The target is the Sce7726 family protein from Herbaspirillum huttiense.

Target sequence: MNDVQIREALKRFLHAKSNKPRMLIEELRIHNGNSIADVVGIYSFMHGYEIKGEKDKVSRLQRQSHYYSKTFPAVTLVTTSNHLSWALANLPSCWGLLIAEKNSAADIVFKYARKAGHNRDFSQNLALSMLWKDELTNLAKKYLVPLNQKDSREAIANKLAPILKKRDTAAHLAEIIFERYKSSSTI

Starting minibinder: NEEEDQEWLDKVLAGLIQAYADDPNVSAVPESAKEALREAQATLSPDRFIKLTNKLRVLIYKANSAGKLPDKLADNTFDFIDKLVAGL

Co-folded model of the target and the binder:
Amino acid sequence: MNDVQIREALKRFLHAKSNKPRMLIEELRIHNGNSIADVVGIYSFMHGYEIKGEKDKVSRLQRQSHYYSKTFPAVTLVTTSNHLSWALANLPSCWGLLIAEKNSAADIVFKYARKAGHNRDFSQNLALSMLWKDELTNLAKKYLVPLNQKDSREAIANKLAPILKKRDTAAHLAEIIFERYKSSSTI
Amino acid sequence: NEEEDQEWLDKVLAGLIQAYADDPNVSAVPESAKEALREAQATLSPDRFIKLTNKLRVLIYKANSAGKLPDKLADNTFDFIDKLVAGL
Repeated sequence: MNDVQIREALKRFLHAKSNKPRMLIEELRIHNGNSIADVVGIYSFMHGYEIKGEKDKVSRLQRQSHYYSKTFPAVTLVTTSNHLSWALANLPSCWGLLIAEKNSAADIVFKYARKAGHNRDFSQNLALSMLWKDELTNLAKKYLVPLNQKDSREAIANKLAPILKKRDTAAHLAEIIFERYKSSSTI
Repeated sequence: NEEEDQEWLDKVLAGLIQAYADDPNVSAVPESAKEALREAQATLSPDRFIKLTNKLRVLIYKANSAGKLPDKLADNTFDFIDKLVAGL
């Protein structure tokens, strides 16, 4: 079972739940474009889903986990049972673990080994860095933050972060990213 | 030690399997399993408790995938462990 098969099944699984996402986005650029999130669910907050197939190496995931944990209020690893013990030992305990299996009909089904908890490593500055300059500018205007015409995206994010509660930042990011992708649904 | 950990793991898993044998529709975590988990949380360091319960999660997952535990009982046991770990 490879990452592509798991990704397609994951999208169906998430849309079938009673608490389904408003939108699923694939390949969302984070950390000023230095990282790419496999699947992002837009709920009240964003939920990052990292996908590892059966034959994928999980050693890179420790490095990747830093950017996911800094960007998303909730993170889940979606993988196969052969990676379960490693994931439990090596990933933050707040990460969800969702295991893909094949049933007797060869359909891909999912079982939680751990649900995502509160992500204490969430960083407002790094999360805001996923926004385009015009999106940051509009958010700053909403909060009456004075801006210079020459302010970079990072400068605007750094001015906004101390003004906003983490919860409000997370909610604004979910809404802004939803609006960005609204006319180009990936499902 | 590892022998004590293995005995604890075997006892908790056997209790879950026995609850299923007693009631095919079981969903609630047995009180004996909750007490064993609370006692382990109270007596072990946070790191030791997390490591021990991670081993238990693997055993519960395998037993459920093999049809030895119903989905609802496995899910509710994971939720109970999640709550205890979150309180560390």

All structures and binding outcomes here come from computation, not experiment.

## Position 57

What does Arg57→His do in the binder's third helix? The mutant ranks lower than the starting design. Arginine lies against target Leu88 and Arg114 and hydrogen-bonds to the backbone of Ala113. With histidine, no reliable complex emerges, perhaps because the shorter side chain cannot span these partners.

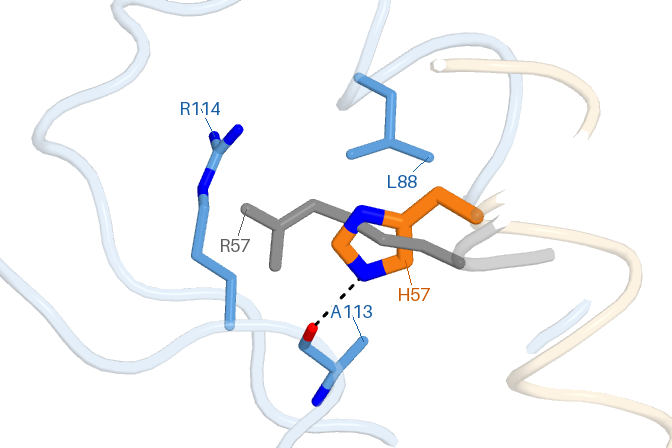
Arg57→His near target Leu88, Ala113 and Arg114, with the old side chain gray, the new one orange and target residues blue. Each close-up shows one of several predicted models, with close polar atoms joined by dashes; the text goes by what most predictions agree on, which may be fewer bonds.

## Position 61

How does Tyr61→Val fare in the same helix? Predicted affinity barely moves, so the starting design stays. Tyrosine touches target Ser81, Leu84, Ile99 and Glu101, hydrogen-bonding to the last. Valine reaches only Leu84, and binder Asn54 loses its hydrogen bond to the target's Leu88 backbone. The contacts do not explain why so much can go at no apparent cost.

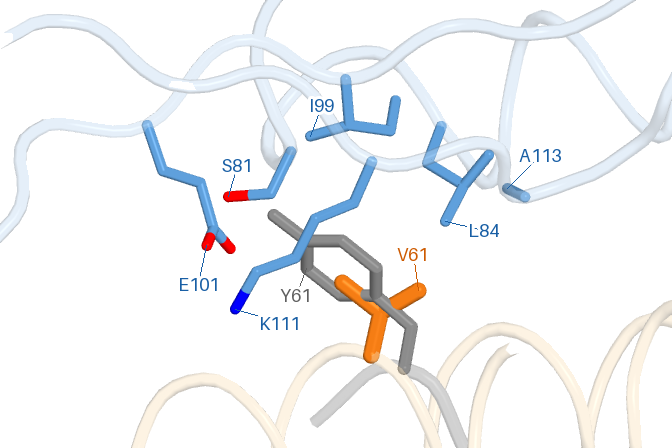
Tyr61→Val beside target Ser81, Leu84, Ile99 and Glu101.

## Positions 58 and 78

What follows from Val58→Ile in helix 3 with Phe78→Tyr in helix 4? The pair is predicted to strengthen binding and becomes the incumbent. Valine touches only target Leu84, while isoleucine, one carbon larger, also reaches Ser85 and Leu88. Tyr78 keeps target Ala113 but loses Tyr112, and the hydrogen bonds from binder Asn64 and Asp82 disappear. Fuller hydrophobic packing at 58 is a plausible cause, though neither mutation is tested alone.

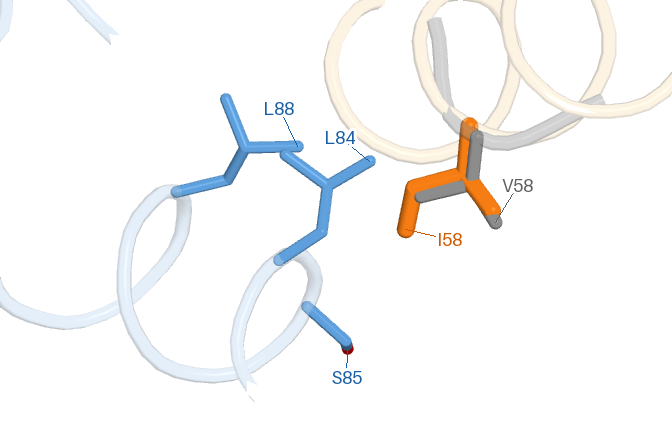
Val58→Ile against target Leu84, Ser85 and Leu88.

## Positions 61 and 78

Where does Tyr61→Val with Tyr78→Phe leave the design? It ranks below the incumbent. Phenylalanine regains target Tyr112, and binder Asn64 and Asp82 recover their hydrogen bonds. Valine, however, gives up target Ser81, Ile99 and the bond to Glu101, and binder Asn54 again loses its backbone bond. The losses around 61 may outweigh the recoveries, but the mutations are not separated.

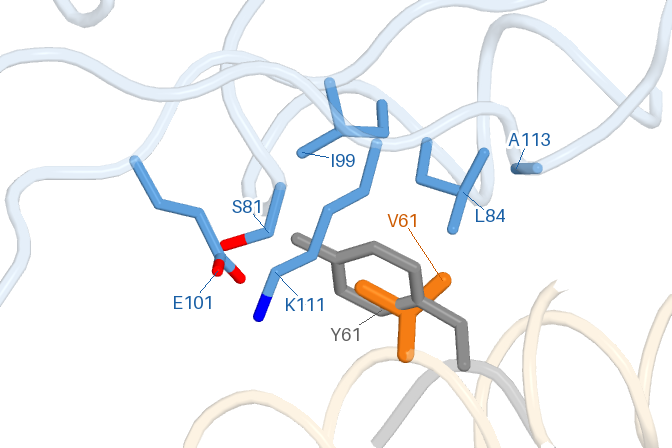
Tyr61→Val among target Ser81, Leu84, Ile99 and Glu101.

## Positions 54, 61 and 78

What happens with Asn54→Tyr, Tyr61→Arg and Tyr78→Lys? Predicted affinity falls sharply. The binder leaves the site around target Leu84, Leu88 and Ala113 for a different pose. Tyr54 now meets target Pro146, Lys159 and Ile163, Arg61 meets Pro162, Ile163 and Leu164, and Lys78 meets Tyr143. Trading two aromatic rings for positive charges beside a basic target strand may make the original site unattractive.

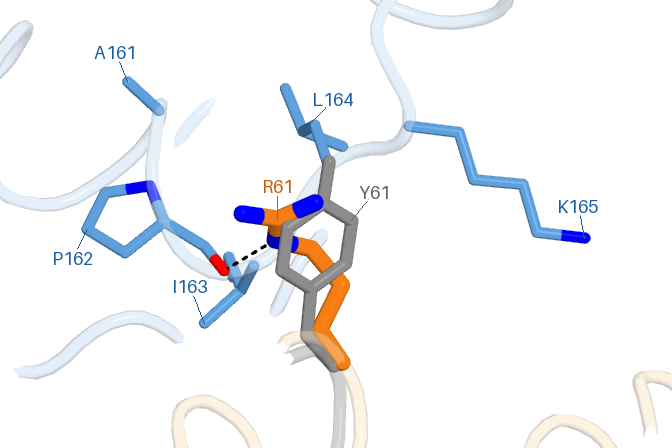
Tyr61→Arg near target Pro162, Ile163 and Leu164, with the old binder laid onto the new pose.

## Positions 64, 78 and 87

How do Asn64→Trp, Tyr78→Phe and Gly87→Ala compare with the incumbent? They bring a predicted gain, and all are carried forward. Asn64, in helix 3, only grazes target Lys111, whereas tryptophan rests against it. Phe78 adds target Lys111 and Tyr112 to its Ala113 contact. Binder Tyr61 also closes on Lys111 and Glu101, and binder Asp75 forms a salt bridge with Lys111.

Lysine suits this arrangement, since rings can cover its hydrocarbon stem while carboxylates pair with its tip. Ala87 makes no lasting target contact but might steady helix 4. The credit belongs to the set.

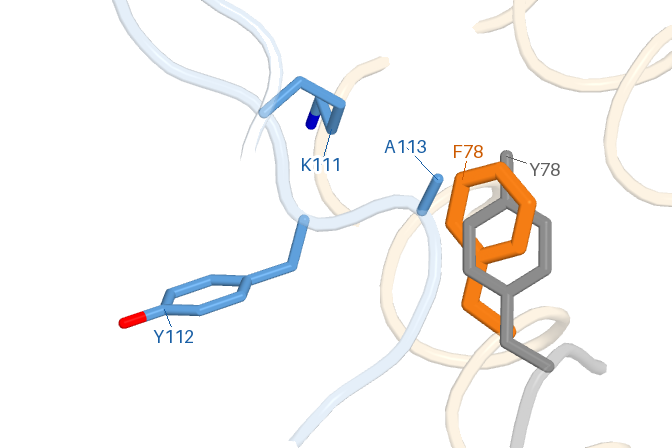
Tyr78→Phe alongside target Lys111, Tyr112 and Ala113.

## Position 58

Does Ile58→Leu, a swap between isomers, matter? The mutant ranks higher and is the new incumbent. Both side chains touch target Leu84, Ser85 and Leu88. Binder Asn54 gains a hydrogen bond to target Arg114, while the binder's Tyr61, Ser65 and Asp82 give up contacts with target Ser81, Glu101 and Arg114, respectively. That exchange does not clearly explain the result. Leucine may fit the surface better, and it generally favors helices more than isoleucine does.

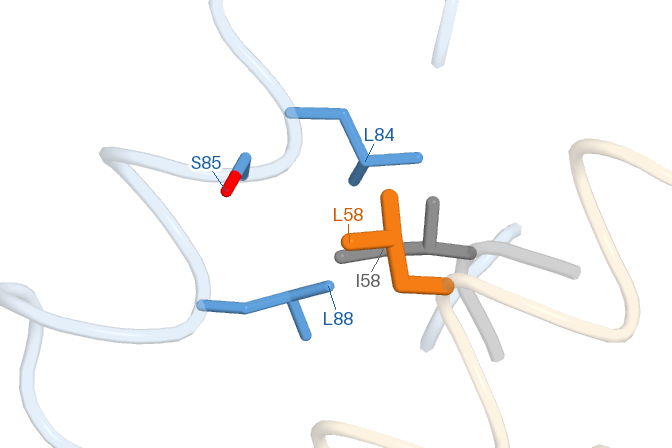
Ile58→Leu facing target Leu84, Ser85 and Leu88.

## Positions 74, 75 and 82

What is the effect of Ala74→Gly, Asp75→Leu and Asp82→Lys, all in helix 4? They are predicted to be severely damaging. In the incumbent, Ala74 brushes target Lys111, Asp75 forms a salt bridge with it, and Asp82 hydrogen-bonds to the target's Lys115 backbone. The mutant has no dependable placement. Removing two acids and adding a base probably spoils the charge match, and glycine may loosen the helix.

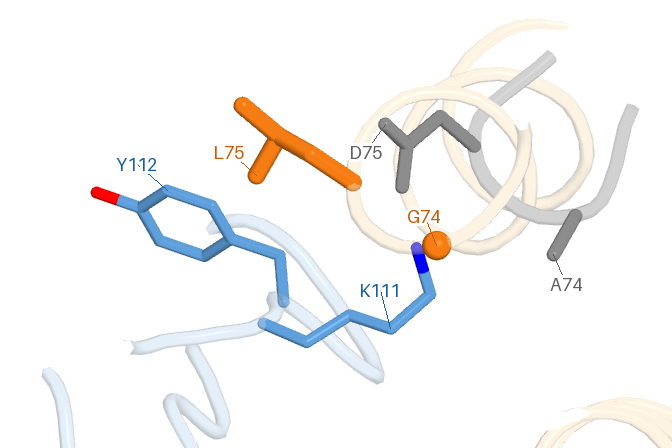
Asp75→Leu and Ala74→Gly near target Lys111 and Tyr112, with the mutant laid onto the earlier design's pose.

## Positions 58 and 61

What comes of Leu58→Ile together with Tyr61→Val? The pair is predicted to be tolerated, and the incumbent stays. Isoleucine keeps leucine's partners, but valine retains only target Leu84. Binder Asn54 loses its hydrogen bonds, and Arg57 leaves target Leu88. Binder Trp64 picks up target Val109 and Ser65 bonds to target Glu101, which might compensate. Still, the tie is hard to explain, given leucine's earlier advantage.

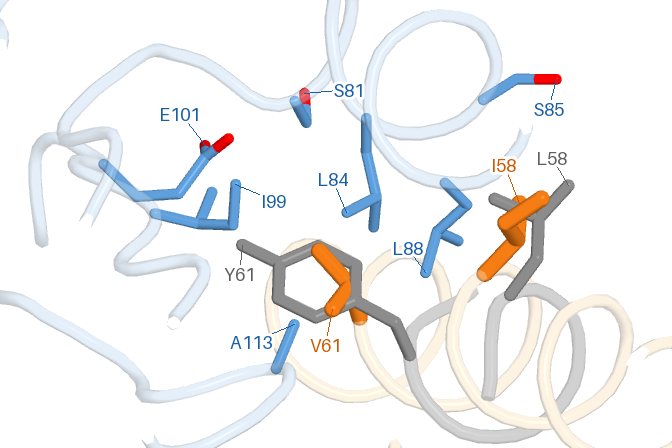
Tyr61→Val and Leu58→Ile near target Leu84, Ser85, Leu88, Ile99 and Glu101.

## Positions 36 and 79

How does the binder respond to Ala36→Ile in helix 2 and Asp79→Tyr in helix 4? Predicted affinity falls. Aspartate forms a salt bridge with target Lys115, while uncharged tyrosine finds no stable partner. Position 36 has no regular target contact before or after. The lost bridge could be responsible, but so could an effect of bulkier isoleucine on the binder's fold.

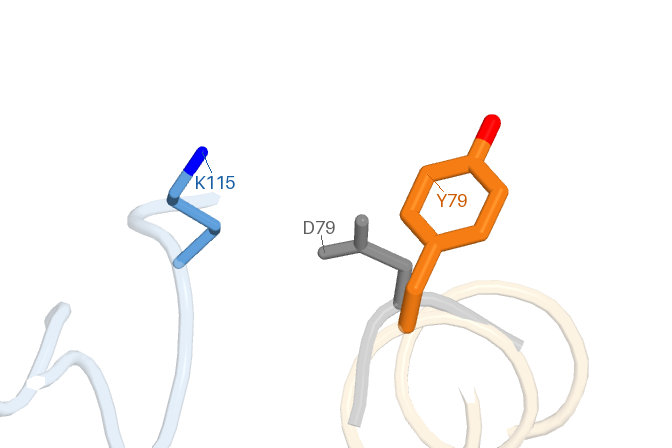
Asp79→Tyr opposite target Lys115.

## Positions 54, 78 and 79

What do Asn54→Gln, Phe78→Tyr and Asp79→Glu do together? The result is a large predicted loss. In the incumbent, Asn54 hydrogen-bonds to target Arg114 and the Leu88 backbone, Phe78 lies on Tyr112 and Ala113, and Asp79 pairs with Lys115. The mutant cannot be placed with confidence. Each mutation keeps similar chemistry but adds length, which may misalign the polar groups. Tyr78 appeared in an earlier improvement, so it is not incompatible with this site in itself.

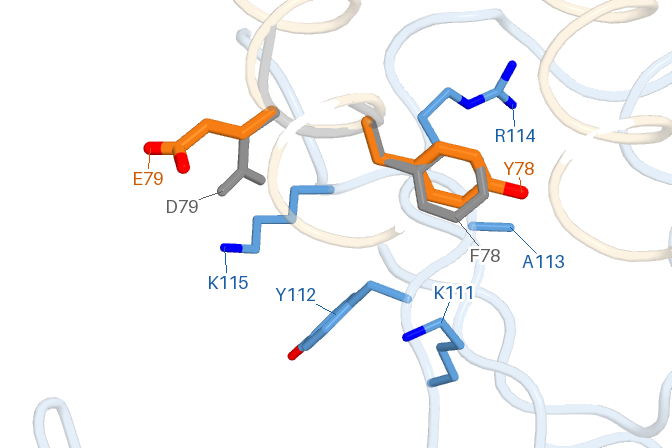
Phe78→Tyr and Asp79→Glu along target Lys111 to Lys115, with the mutant laid onto the earlier design's pose.

## Positions 44 and 61

Where does Leu44→Gly, in a binder loop, rank when paired with Tyr61→Val? It ranks lower than the incumbent. Neither residue at 44 holds a target contact. Valine loses target Ile99, Glu101 and Lys111, and binder Asn54 and Arg57 loosen their hold around target Leu88. New contacts from binder Trp64, Ser65 and Asp71 apparently do not make up the difference, though a more flexible loop could also contribute.

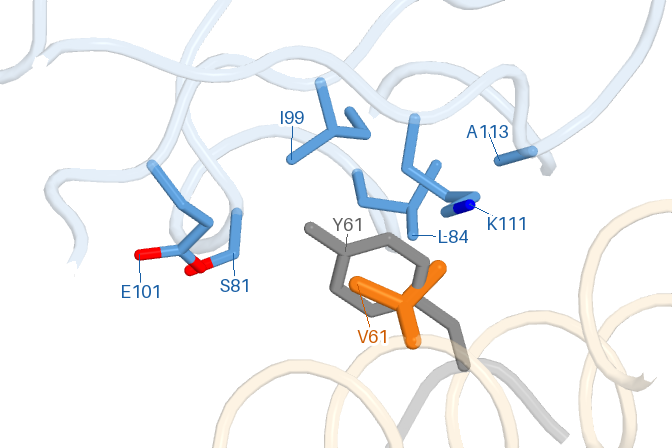
Tyr61→Val next to target Leu84, Ile99, Glu101 and Lys111.

## Positions 57 and 71

What results from Arg57→Glu with Asp71→His? The mutant ranks far lower, and its position on the target is uncertain. Arg57 sits close to target Arg114, a like charge, so an acid might seem a natural partner. But glutamate cannot donate arginine's hydrogen bond to the target's Ala113 backbone, and histidine removes the helix 4 carboxylate that pairs Asp71 with target Lys111. Either loss could matter.

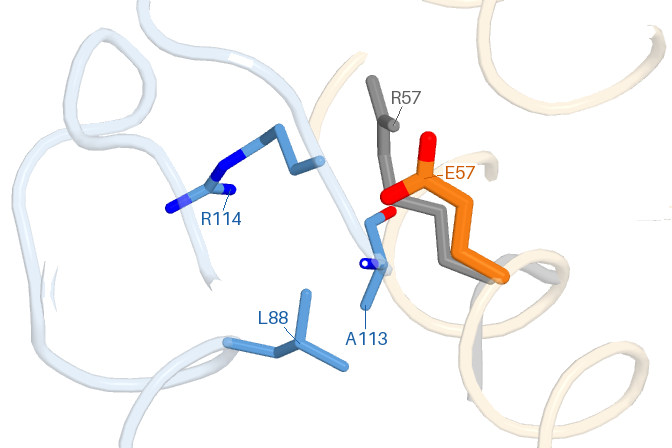
Arg57→Glu near target Leu88, Ala113 and Arg114, with the mutant laid onto the earlier design's pose.

## Positions 54, 57 and 82

How do Asn54→His, Arg57→Lys and Asp82→Gln fare? They are predicted to weaken binding greatly, and no trustworthy pose remains. The original residues hydrogen-bond to the target backbone at Leu88, Ala113 and Lys115, respectively, and such bonds demand precise geometry. Lysine keeps the charge at 57 but lacks arginine's flat guanidinium group. Shape may count for more than charge here, although the other mutations cloud that inference.

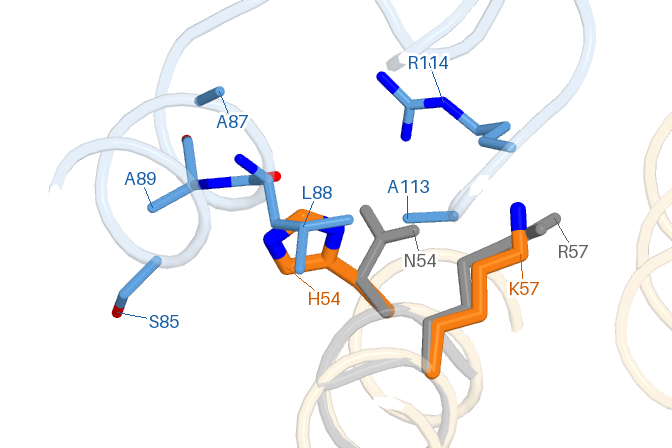
Arg57→Lys and Asn54→His near target Leu88, Ala113 and Arg114, with the mutant laid onto the earlier design's pose.

## Positions 25 and 79

What happens when Asp79→Tyr comes with the loop mutation Asn25→Gly? Predicted affinity is essentially unchanged, and the incumbent stands. The salt bridge to target Lys115 disappears again, and position 25 has no sustained target contact either way. The bridge therefore looks dispensable, unless glycine somehow offsets its loss. The earlier decline with Ala36→Ile cannot simply be blamed on Tyr79.

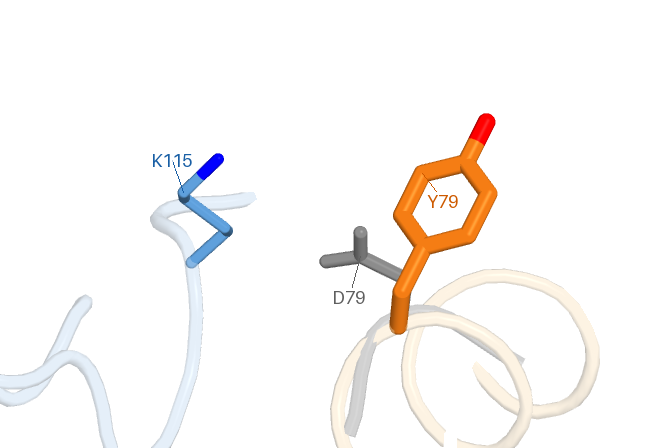
Asp79→Tyr beside target Lys115.

## Position 61 again

What does Tyr61→Val do alone in the present incumbent? It gives a predicted loss. Valine keeps target Leu84 but drops Ile99, Lys111 and Glu101, including the hydrogen bond. Binder Asn54 loses its hydrogen bonds and Arg57 leaves target Leu88, while binder Trp64, Asp71 and Ala74 gain contacts around target Val109 and Lys111. The same mutation was neutral in the starting design, so the ring's value seems to depend on its neighbors, perhaps because it now helps enclose Lys111.

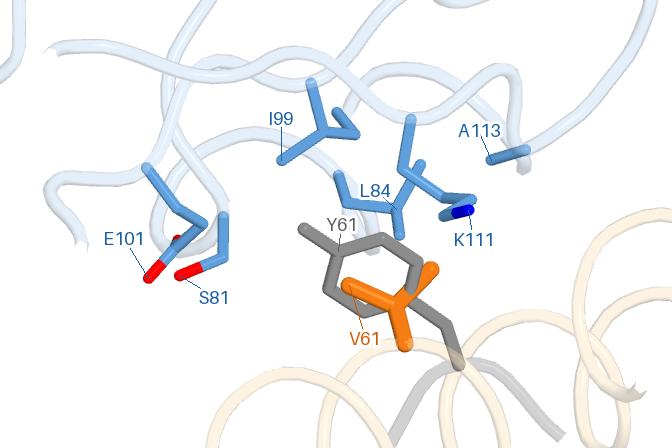
Tyr61→Val amid target Leu84, Ile99, Glu101 and Lys111.

## What the target wants

The best design is the incumbent established by Ile58→Leu. It differs from the start by Val58→Leu, Asn64→Trp and Gly87→Ala, ranks far higher, and has a confidently predicted interface.

Final sequence: NEEEDQEWLDKVLAGLIQAYADDPNVSAVPESAKEALREAQATLSPDRFIKLTNKLRLLIYKAWSAGKLPDKLADNTFDFIDKLVAAL

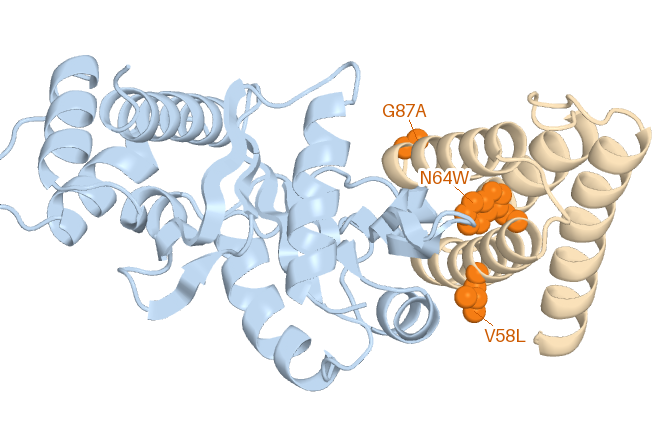
The whole final complex, with the target pale blue, the binder pale orange and side chains that differ from the start shown as orange spheres.

The predictions favor a binder that meets this target with helices 3 and 4. At 58 they prefer leucine, covering target Leu84, Ser85 and Leu88. They favor aromatic residues around the target's strands: Tyr61 across Ile99, Glu101 and Lys111, Trp64 on Glu101 and Lys111, and Phe78 on Tyr112 and Ala113. The support for Trp64 and Phe78 comes only from combined mutations.

Binder Asn54, Arg57 and Asp82 supply hydrogen bonds to the target backbone. Every mutant that replaces one of them ranks lower, though only Arg57 is tested alone. Acids at 71 and 75 complement target Lys111 and look worth keeping, while Asp79's bridge to Lys115 appears more negotiable.

The predictions argue against replacing Arg57, stripping several acids from helix 4, or putting positive charges in place of the rings at 61 and 78. Shrinking Tyr61 to valine is sometimes tolerated but never brings a predicted gain.